# Shaping a nanobody against a RusA-like endonuclease

A lone tryptophan, set in a β-strand beside a small alanine, marked the binding site on this target, a Holliday junction resolvase RusA-like endonuclease from Actinomycetes. All structures and outcomes below were predicted by a model, and none was tested experimentally.

Target sequence: MTLLGVFPGPRAWTVQLPSGMELLNANQRLHWRVRSARTKLVRGEAASLARQQKIPTLGRAHIVGEYRPPDRRRRDVANLYPSFKAAIDGLVDAAVLEDDDDTHLVGPDMRLGQVAAGGQLVLHITELPKEGT

Starting nanobody: QVQLVESGGGMVQPGGSLRLSCAASGFTYEPPLSSWVRRAPGKGPEWVSYIINSSGTTIYADSVKGRFTISRDNAKNTLYLQMNSLKPEDTALYYCARLAFPNGTPYYYWGQGTQVTVSS

Predicted structure:
């Protein structure tokens, strides 16, 4: 593919957390210790995976949050927001983002994906230019 | 099979306007990010603008900010670039590009490009 040689567009990465992880769901009432432990696990795993991939520090990013459910039952993906938030905090821990405010992050735009055994949280990360640069 | 077809290019005098279109077909789901990229004579490719499908958030290169407007028509799966106050330095081959994540890997789909020439 020689027409464009070197692609000039935004770089992108995918962070796929392990299937079967215990996740956070906004419609569950969990004991605070269980919620805290799941938060730390999701956050830590996202950070570890981002470091393994050597994802650089991005000035600004767009994130699509994909939940691959364990079955075909109807779900409101918005209930997975606490899980996506924990994973994004992991990206901040790994210095992929300086912060997750509006000047650094567009999203997460959440969607359901294909069925995956045990369920799976996935982040699709696209580098964007910083606003006003 | 995915196909992107750009149209609307042509010759225009400085200060004029053009509207580019990019018709998409063959996607099984809407790509989350769509963009315009240009290649001017003797220069490498330069991104021009991005639009994020879900939020409608638009982002522009400084060189075109305030003059160009990216938009889309969801029903027609078509991306637009309205170019106003055109300058000779806007002369380029303009490409439509769509970012998707097939098999969990980032991938750009490209069109063939449409030529814009701004000259007296």
């Amino acid at each position: 593919m020689t027409l464009l040689g070197v692609f000039p567009g935004p770089r992108a990465w995918t962070v796929q957390l392990p299937s079967g992880m215990e996740l956070l769901n906004a419609n569950q009432r969990l004991h605070w210790r269980v919620r805290s432990a799941r938060t730390k696990l999701v956050r830590g795993e996202a950070a570890s995976l981002a470091r393994q991939q050597k994802i650089p520090t991005l000035g600004r990013a767009h994130i699509v949050g994909e939940y691959r459910p364990p079955d075909r039952r109807r779900r409101d993906v918005a209930n997975l927001y606490p899980s996506f938030k924990a994973a994004i905090d992991g990206l901040v821990d790994a210095a992929v983002l300086e912060d997750d405010d509006d000047t650094h992050l567009v999203g997460p735009d959440m969607r359901l994906g294909q069925v995956a055994a045990g369920g799976q949280l996935v982040l699709h990360i696209t580098e964007l230019p910083k606003e006003g640069t | 099979q995915v196909q992107l077809v750009e149209s609307g290019g042509g010759m225009v005098q400085p200060g004029g306007s053009l509207r580019l279109s990019c018709a998409a077909s063959g996607f099984t789901y809407e790509p989350p990010l769509s963009s315009w990229v240009r290649r001017a004579p003797g220069k490498g490719p330069e991104w021009v603008s991005y639009i994020i499908n879900s939020s409608g958030t638009t982002i522009y290169a400084d060189s075109v900010k305030g003059r160009f407007t990216i938009s889309r028509d969801n029903a027609k799966n078509t991306l637009y670039l309205q170019m106003n106050s055109l300058k000779p330095e806007d002369t380029a081959l303009y490409y439509c590009a769509r970012l998707a994540f097939p098999n969990g890997t980032p991938y750009y789909y490209w069109g063939q490009g449409t030529q814009v020439t701004v000259s007296s």

Residues are numbered sequentially along each chain, not by an antibody scheme. In the starting model, the nanobody's CDR3 lay across target A12, W13, T14, H124 and T126. CDR2 reached target H62, D109, L128 and P129, while the framework covered the target's N-terminal loop. Each design was built on the best one so far, the incumbent.

## 1. I59->V and G104->D

This pair was predicted to strengthen binding over the starting nanobody. In CDR2, V59 kept the isoleucine's contact with target P129 but lost L128. In CDR3, G104 had offered only a backbone hydrogen bond to target T14. Aspartate kept that bond, rested against target T14 and Q16, hydrogen-bonded to Q16 and formed a salt bridge with R68. Binder Y29 also gained a hydrogen bond to target R111.

A carboxylate beside an amide and an arginine seemed the likelier source of the gain, though the replacements came together. Both were carried forward.

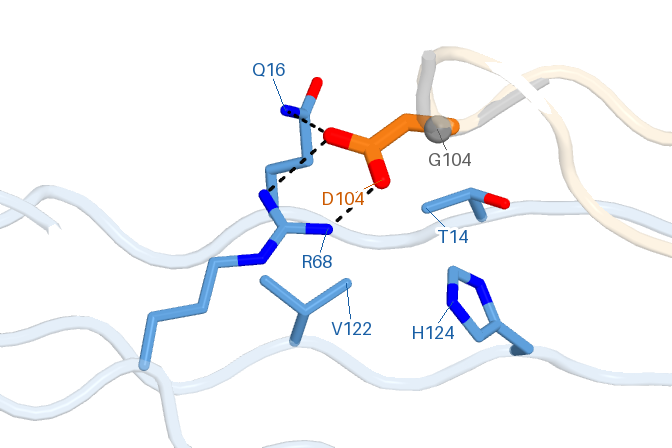
G104->D beside target T14, Q16 and R68, with the old side chain gray, the new one orange and target residues blue. Throughout, dashed lines are the polar contacts of just the one model drawn; a bond that most other predictions lack is treated as absent in the text.

## 2. P106->I

Predicted affinity was lower than the incumbent's. The CDR3 proline had sat against target A12 and W13, whereas isoleucine only grazed A12, T14 and H124. The nanobody shifted, and its L99 lost target A12. Proline's ring probably both fitted this surface and held the loop in shape, and it stayed.

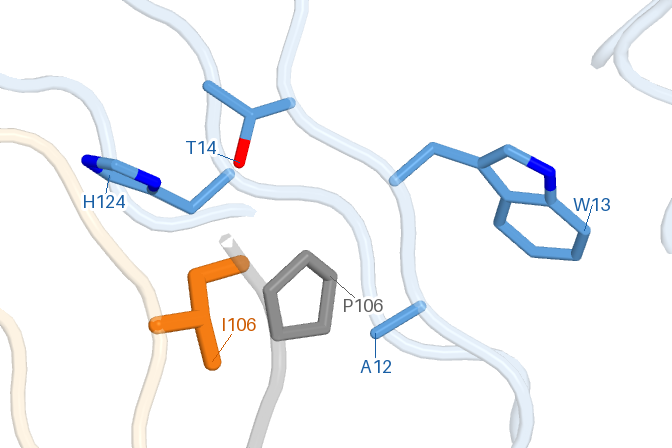
P106->I with target A12, W13, T14 and H124.

## 3. F101->N

This design scored far below the incumbent and was dropped. F101 in CDR3 had covered target A12 and H124, but asparagine found no stable partner. The pose moved, separating binder Y29 from target R111 and binder P32 from target V64. A small polar amide apparently could not substitute for a flat hydrophobic ring on these strands.

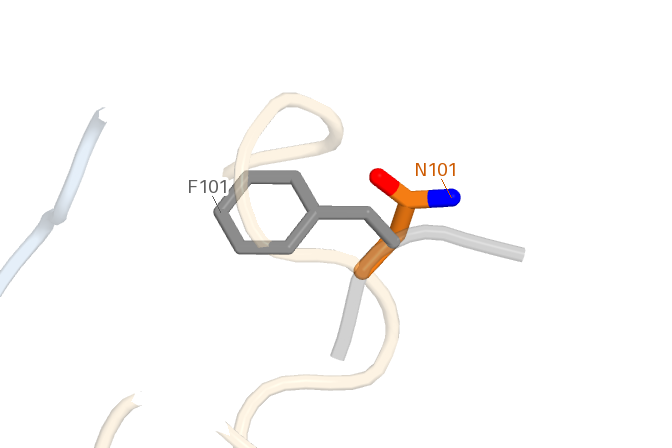
F101->N, with the old binder overlaid on the new pose and no target residue near enough to draw.

## 4. F101->Y, N103->G and T105->D

Together, these CDR3 replacements were predicted to weaken binding greatly. Y101 retained target H124 but lost A12. G103 brushed target R68 where asparagine had made no lasting contact, and D105 gave up threonine's light touch on target T14. Packing also disappeared between binder D104 and target T14, and between binder P106 and target W13.

The added hydroxyl, the flexible glycine or the extra charge could each have loosened the loop. None was kept.

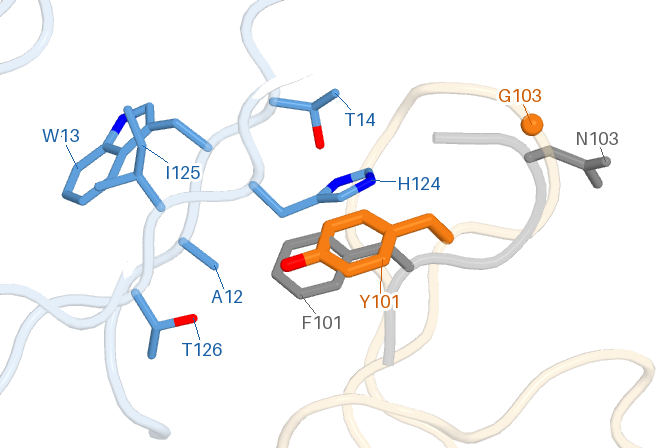
F101->Y and N103->G with target A12, W13, T14, H124 and T126.

## 5. V59->N and F101->T

Predicted affinity was far lower, so the incumbent stood. Binder V59 had touched target P129, and binder F101 had covered target A12 and H124. The new nanobody could not be placed reliably, leaving no contacts to interpret. Making two hydrophobic contact residues polar was a plausible cause.

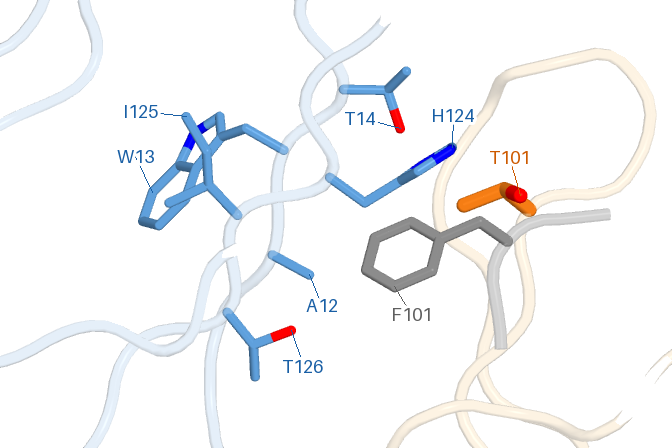
F101->T with target A12, W13, T14, H124 and T126.

## 6. N103->D

This replacement scored about level with the incumbent and was not adopted. Neither asparagine nor aspartate at this CDR3 position engaged the target consistently, which probably explained why the charge mattered little. Elsewhere, binder V37 gained contact with target F7, while binder Y29 lost its hydrogen bond to target R111.

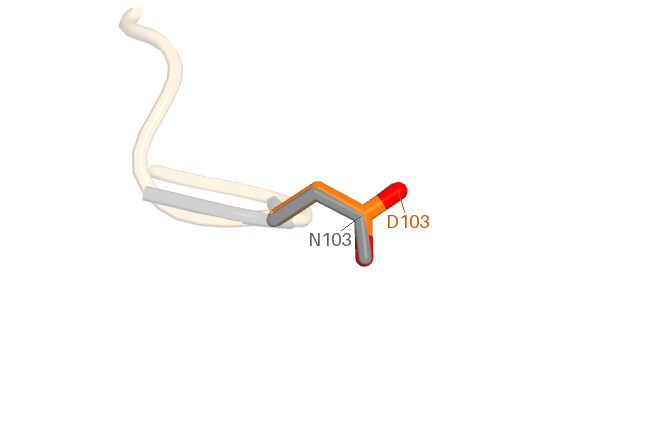
N103->D, with no target residue close enough to show.

## 7. Y29->W, I52->R and L99->Y

The combination was predicted to weaken binding. In CDR1, W29 lost the tyrosine's hydrogen bond and packing with target R111. In CDR2, R52 left target H62 for V106 and a salt bridge with D109. In CDR3, Y99 met target H62 and V64 instead of A12 and T126.

The nanobody shifted, and its S54 lost a hydrogen bond to target D109. Three larger side chains may have displaced more than the new salt bridge repaid, and all were discarded.

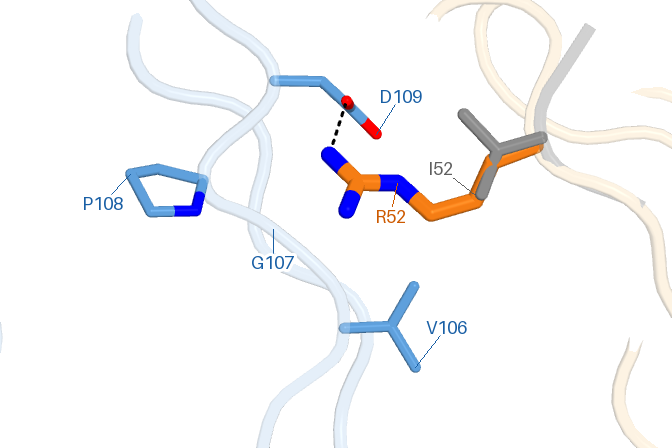
I52->R near target V106 and D109, with the old binder overlaid on the new pose.

## 8. L99->V, F101->Y and Y108->F

This design scored below the incumbent, which remained in place. Binder L99 had contacted target A12 and T126, but the shorter valine only just reached T126. Y101 kept target H124 and traded A12 for a hydrogen bond to T126. F108 lay against target P10 and A12, giving up the tyrosine's contact with F7 and its hydrogen bond to the P10 backbone. Each replacement was conservative, yet each removed an interaction, so the cost could not be assigned to one.

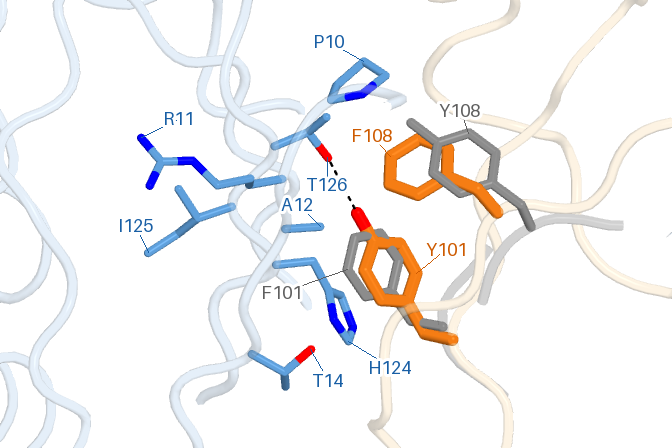
F101->Y and Y108->F with target P10, A12, H124 and T126.

## 9. D104->L and Y108->L

With these two leucines, predicted affinity was much lower. L104 lay against target E66 and R111, abandoning the aspartate's network with T14, Q16 and R68. L108 made no persistent contact, where tyrosine had held target F7 and the P10 backbone. The pose also moved. Leucine's side chain can form neither hydrogen bonds nor salt bridges, so CDR3 probably lost two anchors at once. Neither replacement was retained.

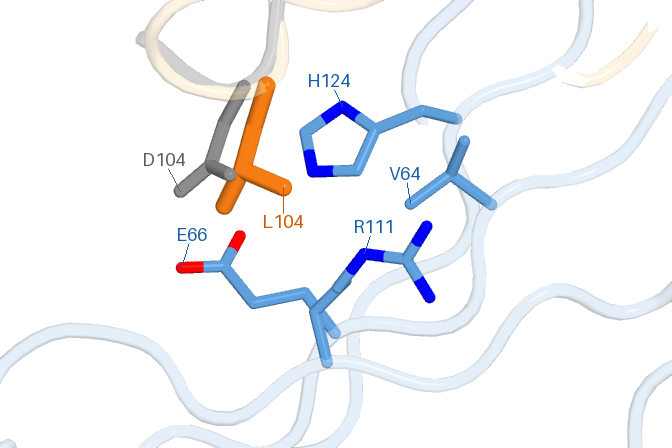
D104->L near target E66 and R111, with the old binder overlaid on the new pose.

## 10. Y29->R, S55->R and Y107->T

These replacements were predicted to strengthen binding greatly, and all three entered the incumbent. Binder S55 had only skimmed target V106, whereas R55 lay against it and formed a salt bridge with D109. R29 still touched target R111 and hydrogen-bonded to the L112 backbone instead of R111, at the price of bringing two positive charges close. T107 lost the tyrosine's hydrogen bond to the target M1 backbone, and binder V37 gained target F7.

Arginine at 55 suited its surroundings, with a long aliphatic stem for the valine and a charged tip for the aspartate. It was an appealing explanation, but no design isolated it.

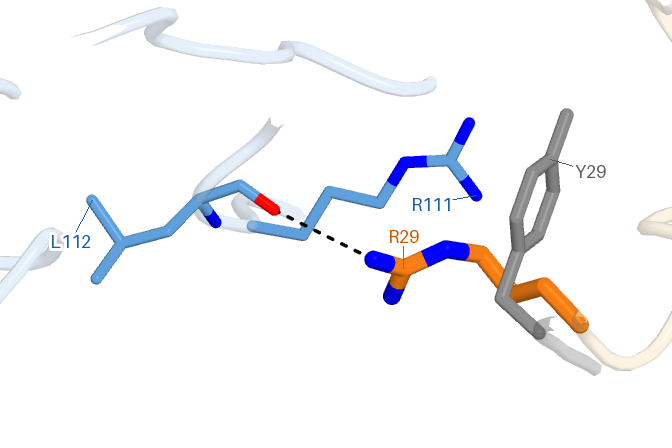
Y29->R with target R111 and L112.

## 11. L33->Y, I52->D and L99->F

The result scored far below the new incumbent and was set aside. Binder L33 had contacted target P10, binder I52 target H62 and L128, and binder L99 target A12 and T126. No dependable binding arrangement emerged afterwards. Two bulkier rings and a charge may have disrupted this largely nonpolar packing.

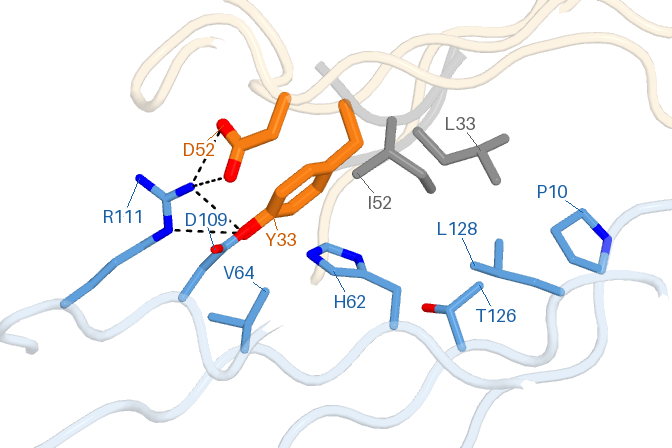
L33->Y and I52->D with target P10, H62, D109, T126 and L128.

## 12. Y50->M, I52->M and Y108->V

Predicted affinity was lower, leaving the incumbent unchanged. M50 kept target P129 but lost P10, while M52 added target V106 to the isoleucine's H62 and L128. V108 made only glancing contact with target P8, G9 and P10, losing the tyrosine's hold on F7 and the P10 backbone. Binder L33 also lost target P10. A looser grip on that loop may have outweighed gains such as a salt bridge from binder R29 to target E66.

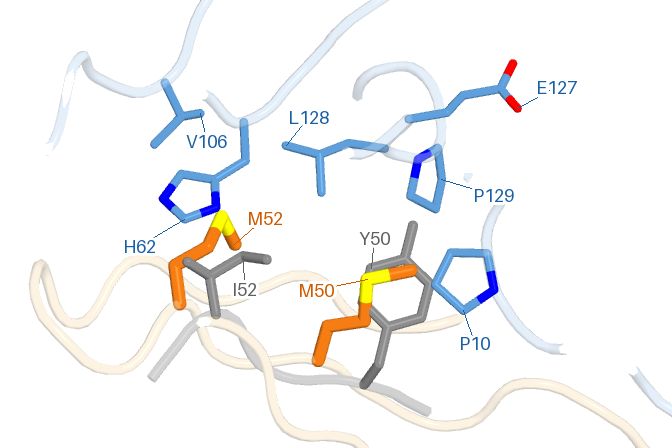
I52->M and Y50->M with target P10, H62, V106, L128 and P129.

## 13. S54->P and F101->R

This pair was predicted to weaken binding sharply and was rejected. P54 touched target R111 but lacked serine's hydrogen bond to target D109. R101 left target A12 and H124 without settling elsewhere. The nanobody moved, and CDR1 lost contacts with target V64, R111 and L112. Removing the phenyl ring was again a likely cause, though the proline could have contributed.

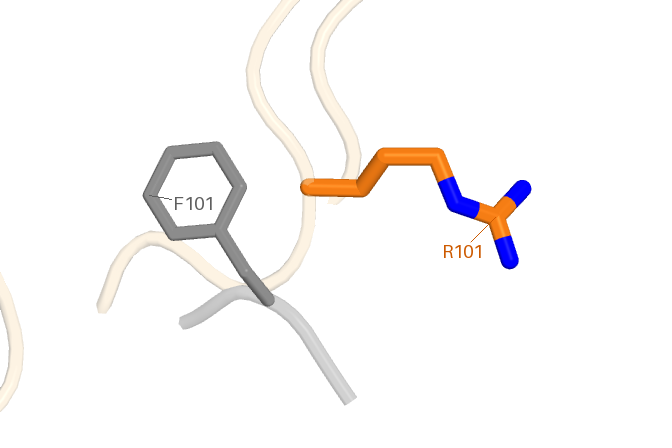
F101->R, with the old binder overlaid on the new pose and no target residue within drawing range.

## 14. Y50->S

Serine scored above the incumbent and was carried forward. The CDR2 tyrosine had rested on target P10 and P129, while serine only brushed P10. Framework W47 gained contact with target P129. Removing the large ring may have let that tryptophan settle closer, but the contacts alone did not clearly explain the gain.

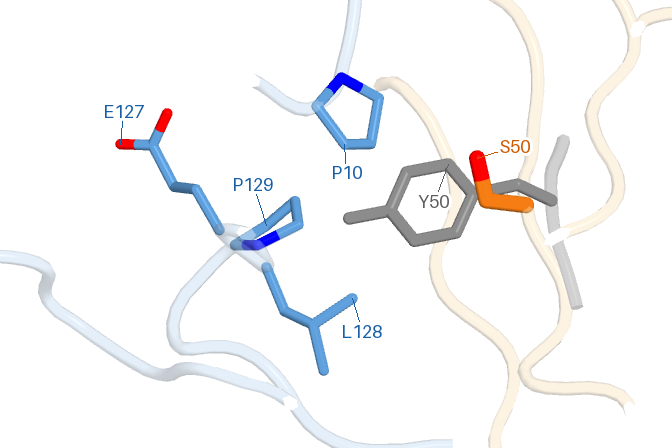
Y50->S with target P10, E127, L128 and P129.

## 15. V59->I

Predicted affinity was essentially unchanged, so valine stayed. Both side chains contacted target P129, although binder W47 lost that contact in the isoleucine design. This neutral reversal suggested that G104->D had supplied the gain in design 1, with the caveat that the nanobody had changed since then.

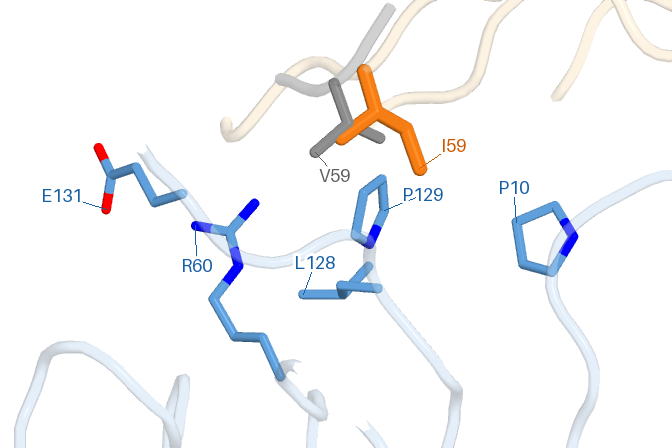
V59->I with target P10, R60, L128, P129 and E131.

## The final nanobody

Design 14 was the best overall, with a confidently modelled interface and predicted affinity far higher than at the start. It carried Y29->R, Y50->S, S55->R, I59->V, G104->D and Y107->T.

Final sequence: QVQLVESGGGMVQPGGSLRLSCAASGFTREPPLSSWVRRAPGKGPEWVSSIINSRGTTVYADSVKGRFTISRDNAKNTLYLQMNSLKPEDTALYYCARLAFPNDTPTYYWGQGTQVTVSS

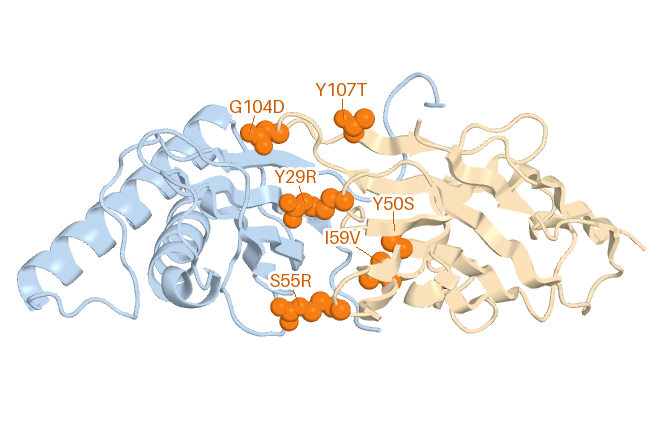
The final complex, with the target pale blue, the binder pale orange and side chains that differ from the start as orange spheres.

## What this target wants from a binder

The predictions favored a hydrophobic CDR3 core around target A12: phenylalanine at binder 101 reaching target H124, proline at binder 106 reaching target W13, and leucine at binder 99 reaching target T126. Single replacements supported the first two, whereas position 99 changed only in combinations.

Around that core, they favored matched polar groups. Aspartate at binder 104 engaged target T14, Q16 and R68, and tyrosine at binder 108 held target F7 and the P10 backbone. Binder S54 and R55 met target D109, beside the nonpolar binder I52 on target H62 and L128, while binder R29 was tolerated next to target R111. All of these preferences were inferred from grouped replacements. Binder position 50 did better with serine than tyrosine, 59 accepted valine or isoleucine, and 103 accepted asparagine or aspartate.

The predictions argued most strongly against replacing binder F101, since every design that did so scored lower, even with tyrosine. They also disfavored removing binder P106, as well as combinations that stripped the polar groups from binder 104 or 108 or put larger rings at 33 or 99.